Q: The target is large ribosomal subunit protein eL38 from Theileria parva: MPKELKELKDYLSVLKRPDARSVVVYKKKSKGGLLSTKFKVRCSRYLYTFSVPNQVKAAKVEATIPSHLEKKVITNKKN

The starting binder is an antibody Fv: VH: EVQLVQSGAEVKKPGESLKISCKGSGYDFGFYEIGWVRQMPGKGLEWMGIIILALSLIRYSPSFQGQVTISADKSITTAYLQWSSLKASDTAMYYCARQDRDHGLDYWGQGTLVTVSS VL: DIVMTQTPLSSPVTLGQPASISCRSSQSLLDLDGTTSLSWLQQRPGQPPRLLIYDVSNLFSGVPDRFSGSGAGTDFTLKISRVEAEDVGVYYCMQHLGGRVTFGGGTKVEIK

Predicted complex (target, then binder):
């Protein structure tokens, strides 16, 4: 069951779960150049999504993804 | 300017407890990870485990699971390695190092020599 | 556990000549983000290890460019183009895939 995470503390709590396996960093760039970033945490039953609209905060969250979790970056661009 | 400063050398007897420390400075301590590494006299490097400070999560090498305790106090930017009952075979140099996803163990403490003898 | 095999065990080198150290992993060190979790450490006599190279070939801050790294998959090489007296010490390859670390057995570089 997909779940939206609203705050950084909720995201960190999900990363602590023993069944957390990977983080997919999903980036979408609009024609205006604004980058929206979602951090999708795969657990055994659920995919948790943490949306970070602030580009500076998103870069910091991405840079500090813990080393024990697999990381994948997907960028969807619009022409 | 990233620095890891470890507590001083220890001379102990078998059966005694010990807690050694590693104080980080010059970076955002709570967002990084600290690994512990043993080097027995004249030998190579052995990774003992890691504390993931952002998550308060600890992972041990299988060889060290149940043999040592890794912990931290983020308020004083310090990580710890401790034994409840030392053995002579614990005589070694112990390093802490910052563990980074991209670099691995990138900044190292100066080491703490632990000597256990009767 | 990922096993790291390092050769040679000892590399005596004439000052100013090149040195080459090989490292082989028991499985691929390629991560999902396209990076390879292979680094090289130097430990000078009586000193802690220091990071030289990460992601196979990237020089860490403050490391002179006479050091270079190469390789892919499971086979990696550290080269010193012109060995200096300060390069004496033990060199370790280090894998850190998935946040678990294992080291090669070390290669002692010494001046002959």
């Amino acid at each position: 069951m997909p779940k939206e995470l609203k705050e950084l503390k909720d995201y960190l709590s999900v990363l602590k779960r023993p069944d957390a396996r990977s983080v997919v960093v999903y980036k979408k760039k609009s024609k205006g150049g604004l980058l929206s970033t979602k951090f999708k945490v795969r657990c055994s039953r659920y995919l948790y999504t943490f949306s970070v609209p602030n580009q500076v905060k998103a870069a910091k969250v991405e840079a500090t993804i813990p080393s024990h979790l697999e990381k994948k970056v997907i960028t969807n661009k619009k022409n | 300017e990233v620095q890891l400063v470890q507590s001083g050398a220890e001379v102990k007897k078998p059966g005694e407890s010990l807690k050694i420390s590693c104080k980080g400075s010059g970076y955002d301590f709570g967002f990084y990870e600290i690994g512990w590494v043993r080097q027995m006299p004249g030998k190579g490097l052995e990774w003992m485990g890691i504390i993931i400070l952002a998550l308060s999560l600890i992972r041990y090498s299988p060889s060290f699971q149940g043999q040592v305790t890794i912990s931290a106090d983020k308020s004083i930017t310090t990580a710890y390695l401790q034994w409840s009952s030392l053995k002579a075979s614990d005589t070694a140099m112990y390093y802490c190092a910052r563990q980074d996803r991209d670099h691995g163990l990138d900044y190292w403490g100066q080491g703490t020599l632990v000597t256990v003898s009767s | 556990d990922i096993v790291m095999t390092q050769t040679p065990l000892s590399s005596p080198v004439t000052l100013g000549q090149p040195a080459s150290i090989s490292c082989r992993s028991s499985q691929s060190l390629l991560d999902l983000d396209g990076t390879t979790s292979l680094s090289w450490l130097q430990q000078r006599p009586g000193q802690p290890p220091r990071l030289l190279i990460y992601d196979v070939s990237n020089l860490f801050s403050g490391v002179p460019d006479r050091f270079s790294g190469s390789g892919a998959g499971t086979d990696f090489t550290l080269k010193i183009s012109r060995v200096e007296a300060e390069d004496v010490g033990v060199y370790y390859c280090m894998q850190h895939l998935g946040g678990r670390v294992t080291f090669g057995g070390g290669t002692k570089v010494e001046i002959k």

Where do they meet?

A: Mainly along the target's Ile65 to Leu69 loop, flanked by helix residues such as Leu12 and Thr64 and a strand running from Glu70 to Val73. Numbering is sequential along each chain. All structures and effects here are predictions, with no binding measurements behind them.

Q: With the start as the working design, what does heavy-chain p.Phe31Leu/p.Arg101Gln do?

A: Computed binding drops sharply. Heavy-chain Phe31 originally rests against target Lys60 and Thr64, while heavy-chain Arg101 hydrogen-bonds to the target backbone at Pro66 and Leu69. The mutant cannot be placed reliably, and neither swap can be blamed alone.

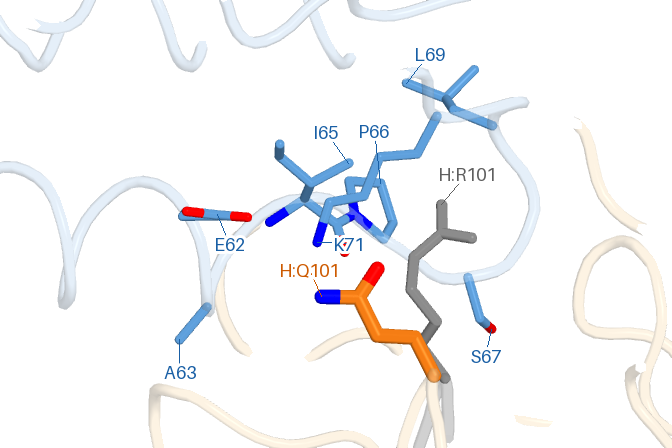
Heavy-chain p.Arg101Gln, with the old side chain gray, the new one orange, and target residues including Pro66, Leu69 and Lys71 blue. The close-ups each come from a single predicted structure, whose polar contacts are dashed; some don't hold up in repeat predictions, and the text doesn't count them.

Q: And heavy-chain p.Phe31Asn with light-chain p.Gly99His?

A: The pair is computed to be strongly unfavorable. Light-chain Gly99 normally makes a backbone-to-backbone hydrogen bond with target Ser67. Histidine may crowd that approach, or the missing phenylalanine ring may matter, but the mutant's placement is too uncertain to tell.

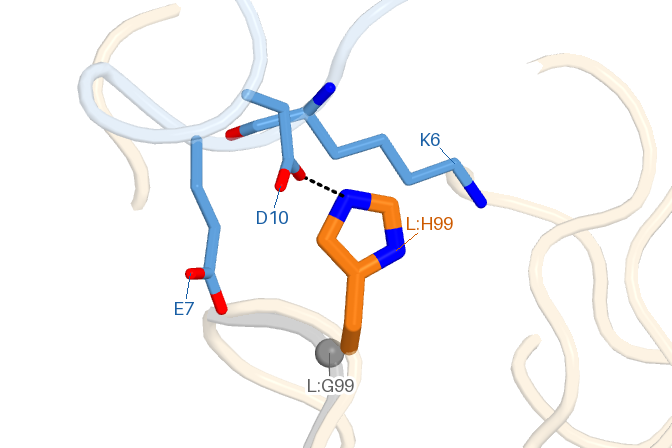
Light-chain p.Gly99His with target Lys6, Glu7 and Asp10, the old binder overlaid on the new pose.

Q: What about heavy-chain p.Glu33Phe/p.Arg101Ile?

A: Computed binding falls steeply, with no dependable arrangement of the complex. Heavy-chain Glu33 ordinarily hydrogen-bonds to both the side chain and backbone of target Ser67. Both new side chains are hydrocarbons, unable to replace the polar links to the loop.

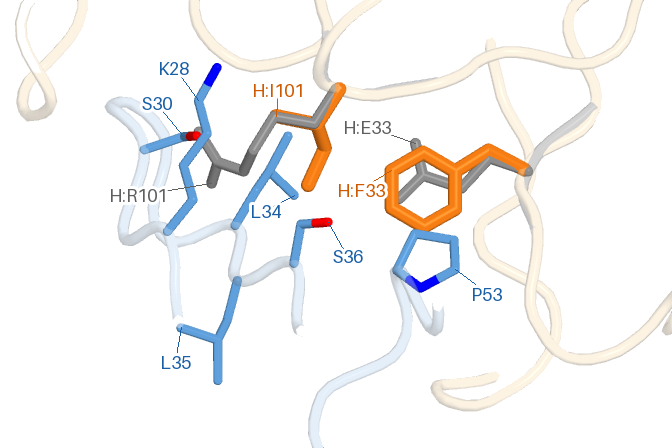
Heavy-chain p.Glu33Phe/p.Arg101Ile with target Lys28, Leu34 and Pro53, the old binder overlaid on the new pose.

Q: How does heavy-chain p.Ser56Asp fare?

A: Computed binding is about level. The serine has no lasting contact, and aspartate only grazes target Lys16. Elsewhere, heavy-chain Asp28 loses its salt bridge to target Lys60. The start remains the working design.

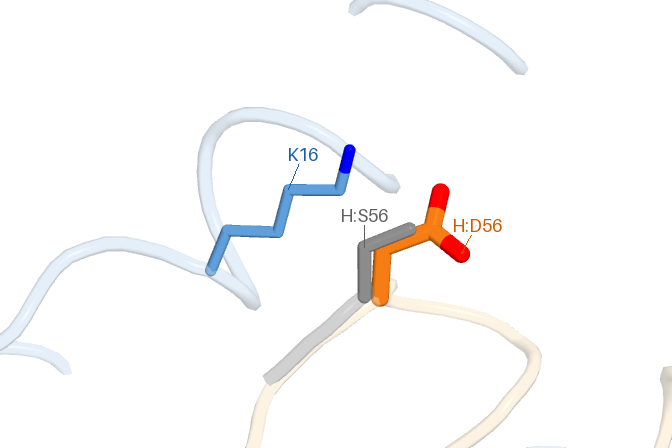
Heavy-chain p.Ser56Asp beside target Lys16.

Q: What comes of light-chain p.Asp33Asn/p.Gly98Arg?

A: Computed binding goes up greatly, and this becomes the working design. In CDR-L3, the glycine only brushes target Ser67 and His68, whereas arginine forms a salt bridge with target Glu70. In CDR-L1, the aspartate hardly reaches target Lys71, whereas asparagine lies against target Lys72 and hydrogen-bonds to the backbone of Val73. Both swaps engage the strand, so either or both could explain the gain.

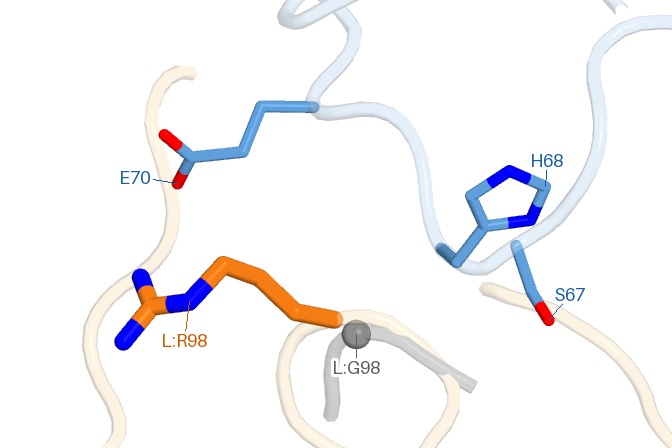
Light-chain p.Gly98Arg with target Ser67, His68 and Glu70.

Q: On that background, what does heavy-chain p.Phe31Tyr/p.Ile52Pro do?

A: Computed binding hardly moves, and neither swap is kept. The aromatic contact shifts from target Lys60 and Thr64 to Ala63, while proline touches target Pro66 as isoleucine does.

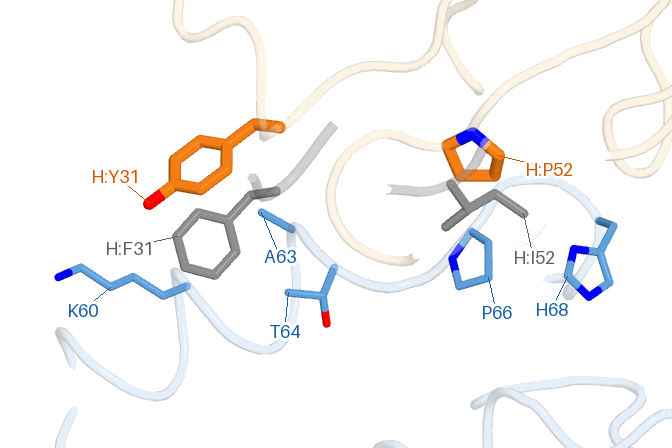
Heavy-chain p.Phe31Tyr/p.Ile52Pro with target Lys60, Ala63, Thr64 and Pro66.

Q: And heavy-chain p.Gln99His with light-chain p.Arg98Gly?

A: This mutant is computed to be unfavorable. Histidine, like glutamine, only skims target Ser67. Glycine gives up the salt bridge to target Glu70, and light-chain Leu32 and Asn33 lose contact with target Lys72. A looser hold on the strand is the likelier cause, though it is not isolated.

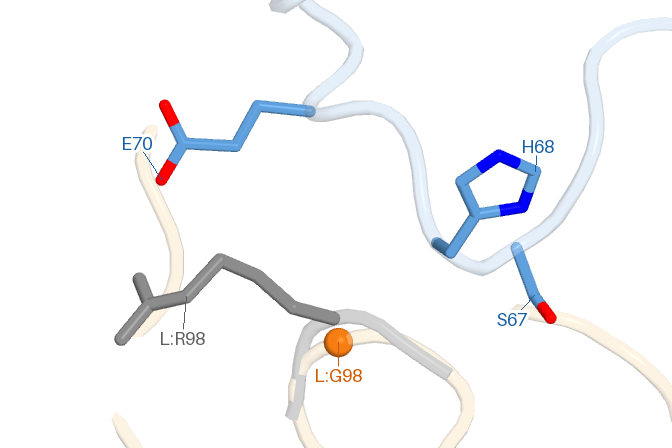
Light-chain p.Arg98Gly with target Ser67, His68 and Glu70.

Q: What about heavy-chain p.Gly30Asp/p.Arg101Lys?

A: The pair is computed to be neutral and is set aside. Heavy-chain position 30 makes no stable contact either way. Lysine, like arginine, donates hydrogen bonds to the target loop's backbone, here at Pro66, Ser67 and Leu69.

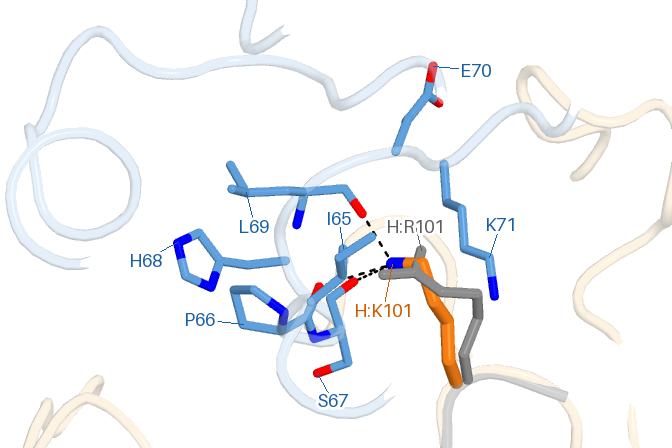
Heavy-chain p.Arg101Lys with target Ile65 through Lys71.

Q: What happens with heavy-chain p.Glu33Tyr?

A: Computed binding goes down a long way. Tyrosine hydrogen-bonds to the target backbone at Ala63, Thr64 and Ile65, but glutamate's bonds to target Ser67 vanish, and light-chain Leu32 loses strand contacts. The new bonds apparently cannot compensate, perhaps because the bulky ring shifts the fit.

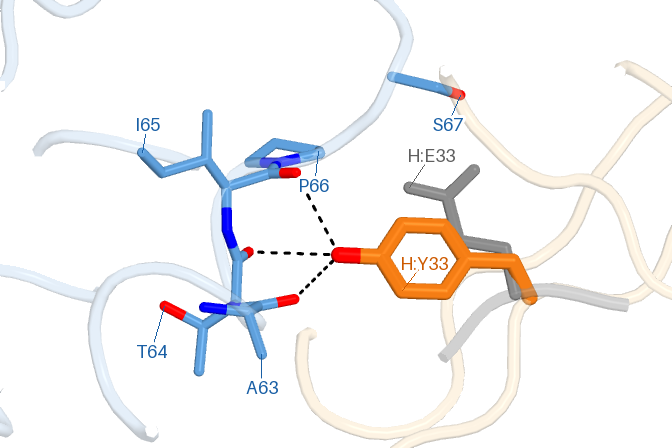
Heavy-chain p.Glu33Tyr with target Ala63 through Ser67.

Q: And light-chain p.Leu32Lys?

A: Computed binding is essentially unchanged, so leucine stays. Lysine gains a salt bridge to target Glu70 but gives up leucine's backbone hydrogen bond to that residue and its packing against target Lys72. The changes plausibly cancel.

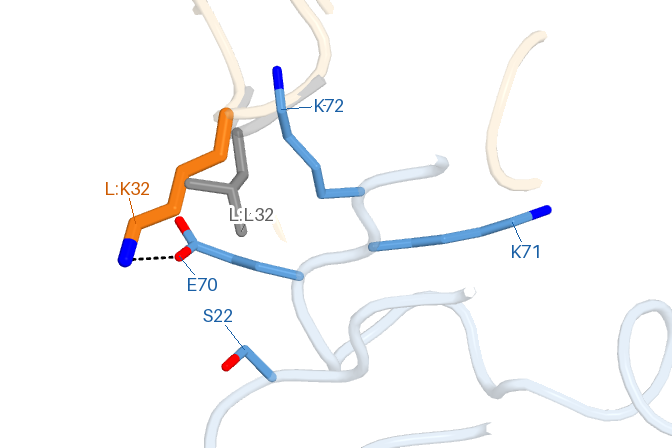
Light-chain p.Leu32Lys with target Glu70, Lys71 and Lys72.

Q: How does heavy-chain p.Arg101Leu fare with light-chain p.Gly99His?

A: It is computed to be highly unfavorable, and no trustworthy pose emerges. Both original residues hydrogen-bond to the target loop's backbone. Leucine's side chain cannot do so and histidine may not fit, but their effects cannot be separated.

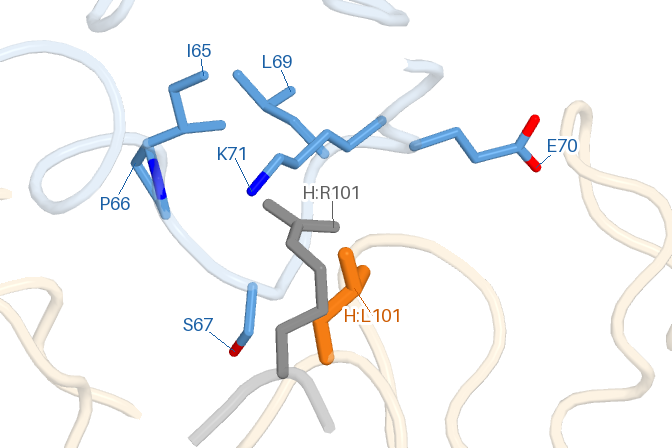
Heavy-chain p.Arg101Leu with target Ile65, Pro66 and Leu69.

Q: What about heavy-chain p.Arg101Tyr with light-chain p.Arg98Thr?

A: Computed binding plunges. One lost arginine serves the target loop's backbone and the other target Glu70, so two anchors probably go together. The structure is too uncertain to assign new contacts.

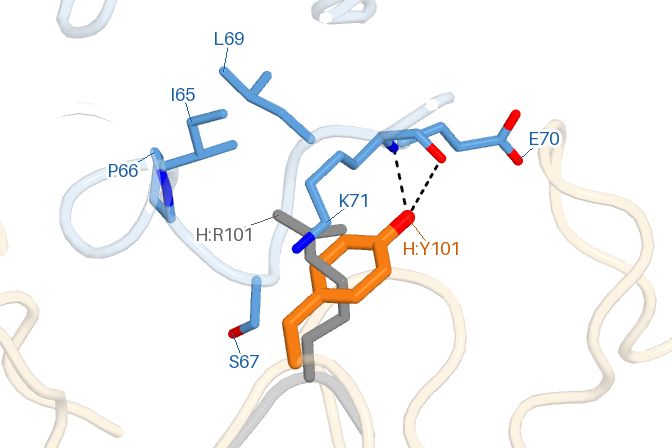
Heavy-chain p.Arg101Tyr with target Pro66, Leu69 and Glu70.

Q: And heavy-chain p.Glu33Phe/p.Arg59Ser?

A: The computed effect is strongly unfavorable. Phenylalanine leans on target Thr64 in place of bonding to Ser67, and serine loses arginine's contact with target His68. This echoes the tyrosine result at heavy-chain position 33, although the second swap may contribute.

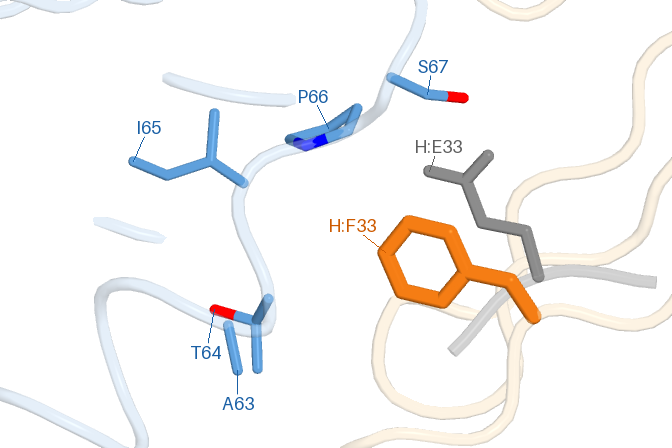
Heavy-chain p.Glu33Phe with target Thr64, Pro66 and Ser67.

Q: What does heavy-chain p.Arg101Lys do alone?

A: Computed binding holds steady, and arginine is retained. Its hydrogen bonds to the target backbone at Ile65, Pro66 and Leu69 give way to lysine's at Ser67 and Leu69. A long, positive donor seems to matter more than exactly which carbonyls it reaches.

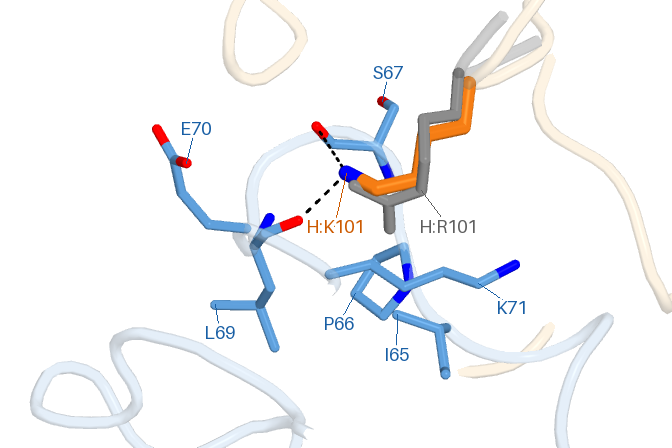
Heavy-chain p.Arg101Lys with target Ile65, Pro66, Ser67 and Leu69.

Q: How about heavy-chain p.Ile52Tyr?

A: It makes little difference to computed binding and is not kept. Tyrosine preserves the contact with target Pro66 and adds hydrogen bonds to the target backbone at Ala63 and Thor64. Heavy-chain Leu55, however, loses its backbone bond to target Lys16 and its contact with Pro66, which may offset the additions.

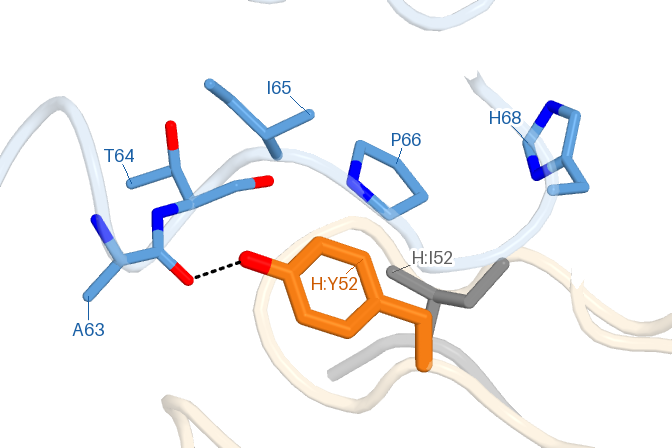
Heavy-chain p.Ile52Tyr with target Ala63, Thr64 and Pro66.

Q: And heavy-chain p.Ile50Leu with light-chain p.Arg98Gln?

A: Computed binding goes down. Either residue at heavy-chain position 50 scarcely meets target Ser67. Glutamine still reaches target Glu70, but a neutral hydrogen bond replaces the salt bridge, and light-chain Leu32 loses strand contacts. This suggests that the charge matters, without clearing the other swap.

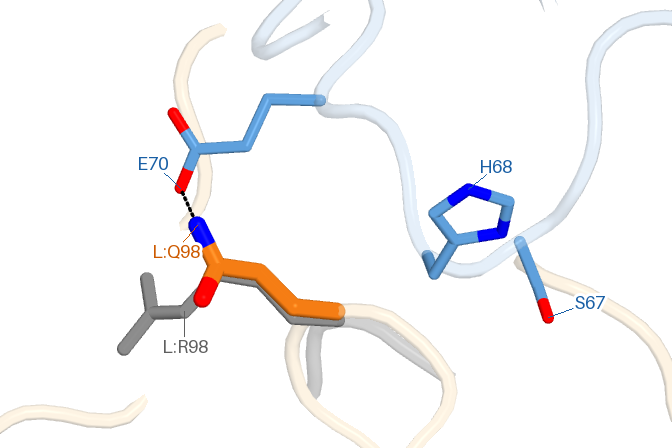
Light-chain p.Arg98Gln with target Ser67, His68 and Glu70.

Q: What does light-chain p.Leu32Asp do?

A: The swap is computed to be unfavorable. Aspartate keeps the backbone hydrogen bond to target Glu70 but puts a negative charge beside it, and packing against target Lys72 disappears. Lysine loses that packing too without a net penalty, so repulsion is a reasonable explanation.

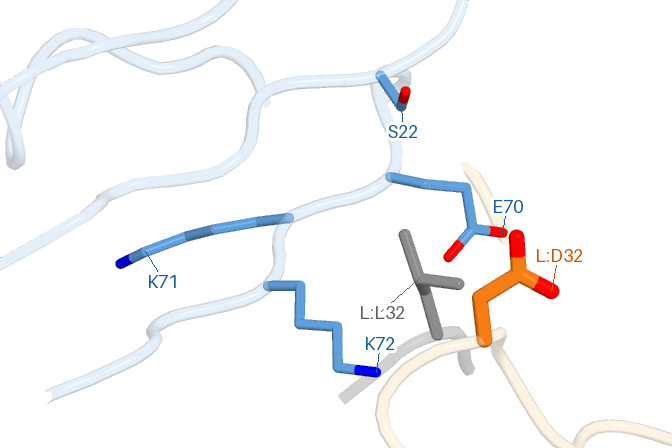
Light-chain p.Leu32Asp with target Glu70, Lys71 and Lys72.

Q: What about heavy-chain p.Ile52Val/p.Ala54Thr?

A: Computed binding rises, and both swaps enter the working design. Valine keeps isoleucine's contact with target Pro66, while threonine touches target Leu12 where alanine touches Thr64. Reaching that hydrophobic helix residue may help, but neither swap is isolated.

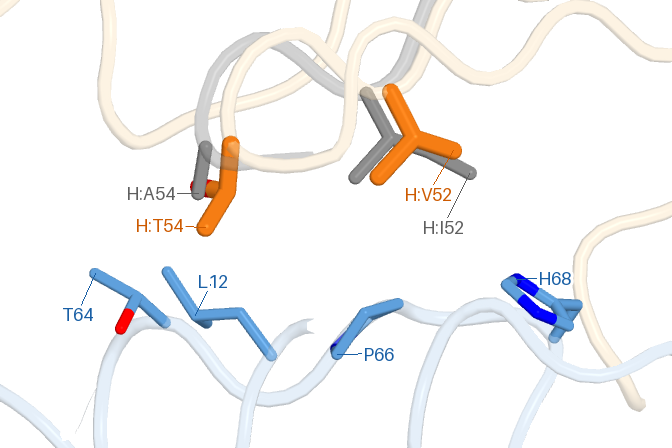
Heavy-chain p.Ile52Val/p.Ala54Thr with target Leu12, Thr64 and Pro66.

Q: And heavy-chain p.Thr54Ile?

A: It is computed to be favorable and is carried forward. Threonine contacts only target Leu12, whereas isoleucine spans Leu12 and Thr64. The larger nonpolar side chain probably fills the space between them better.

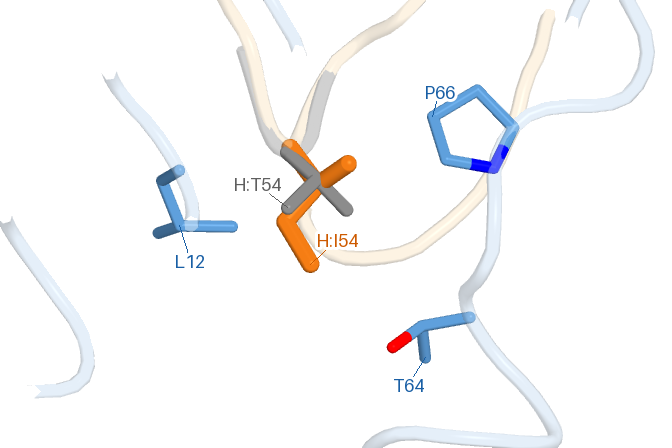
Heavy-chain p.Thr54Ile with target Leu12, Thr64 and Pro66.

Q: Which design ranks highest overall?

A: The one combining heavy-chain p.Ile52Val/p.Ala54Ile with light-chain p.Asp33Asn/p.Gly98Arg. Its computed binding is far above the start's, and its interface is confidently predicted. Its sequence is: VH: EVQLVQSGAEVKKPGESLKISCKGSGYDFGFYEIGWVRQMPGKGLEWMGIIVLILSLIRYSPSFQGQVTISADKSITTAYLQWSSLKASDTAMYYCARQDRDHGLDYWGQGTLVTVSS VL: DIVMTQTPLSSPVTLGQPASISCRSSQSLLDLNGTTSLSWLQQRPGQPPRLLIYDVSNLFSGVPDRFSGSGAGTDFTLKISRVEAEDVGVYYCMQHLRGRVTFGGGTKVEIK

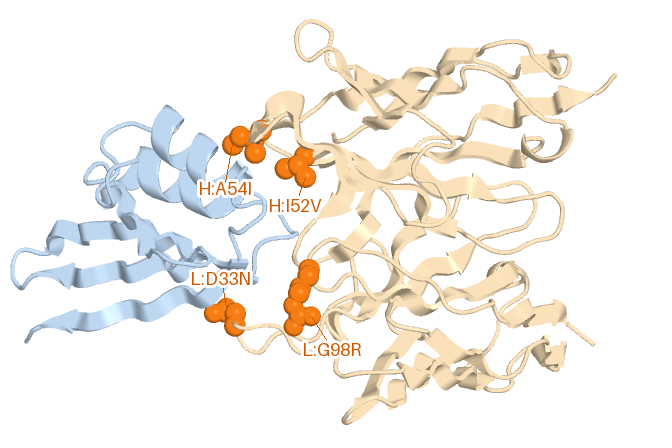
The whole complex, with the target pale blue, the binder pale orange and side chains that differ from the start as orange spheres.

Q: What does this target want from a binder?

A: At the target's central loop, the predictions favor hydrogen bonds from heavy-chain Glu33, an arginine or lysine at heavy-chain position 101, and the backbone of light-chain Gly99. Along the strand, they favor light-chain Arg98 opposite target Glu70, supported by light-chain Leu32 and Asn33. Around target Leu12, Thr64 and Pro66, they favor nonpolar packing from heavy-chain Ile54 and Leu55, while heavy-chain position 52 tolerates several shapes.

They disfavor an aromatic ring at heavy-chain position 33 and an acid at light-chain position 32. On the evidence of paired swaps only, they also argue against histidine at light-chain position 99 and against removing the positive charge at heavy-chain position 101 or light-chain position 98.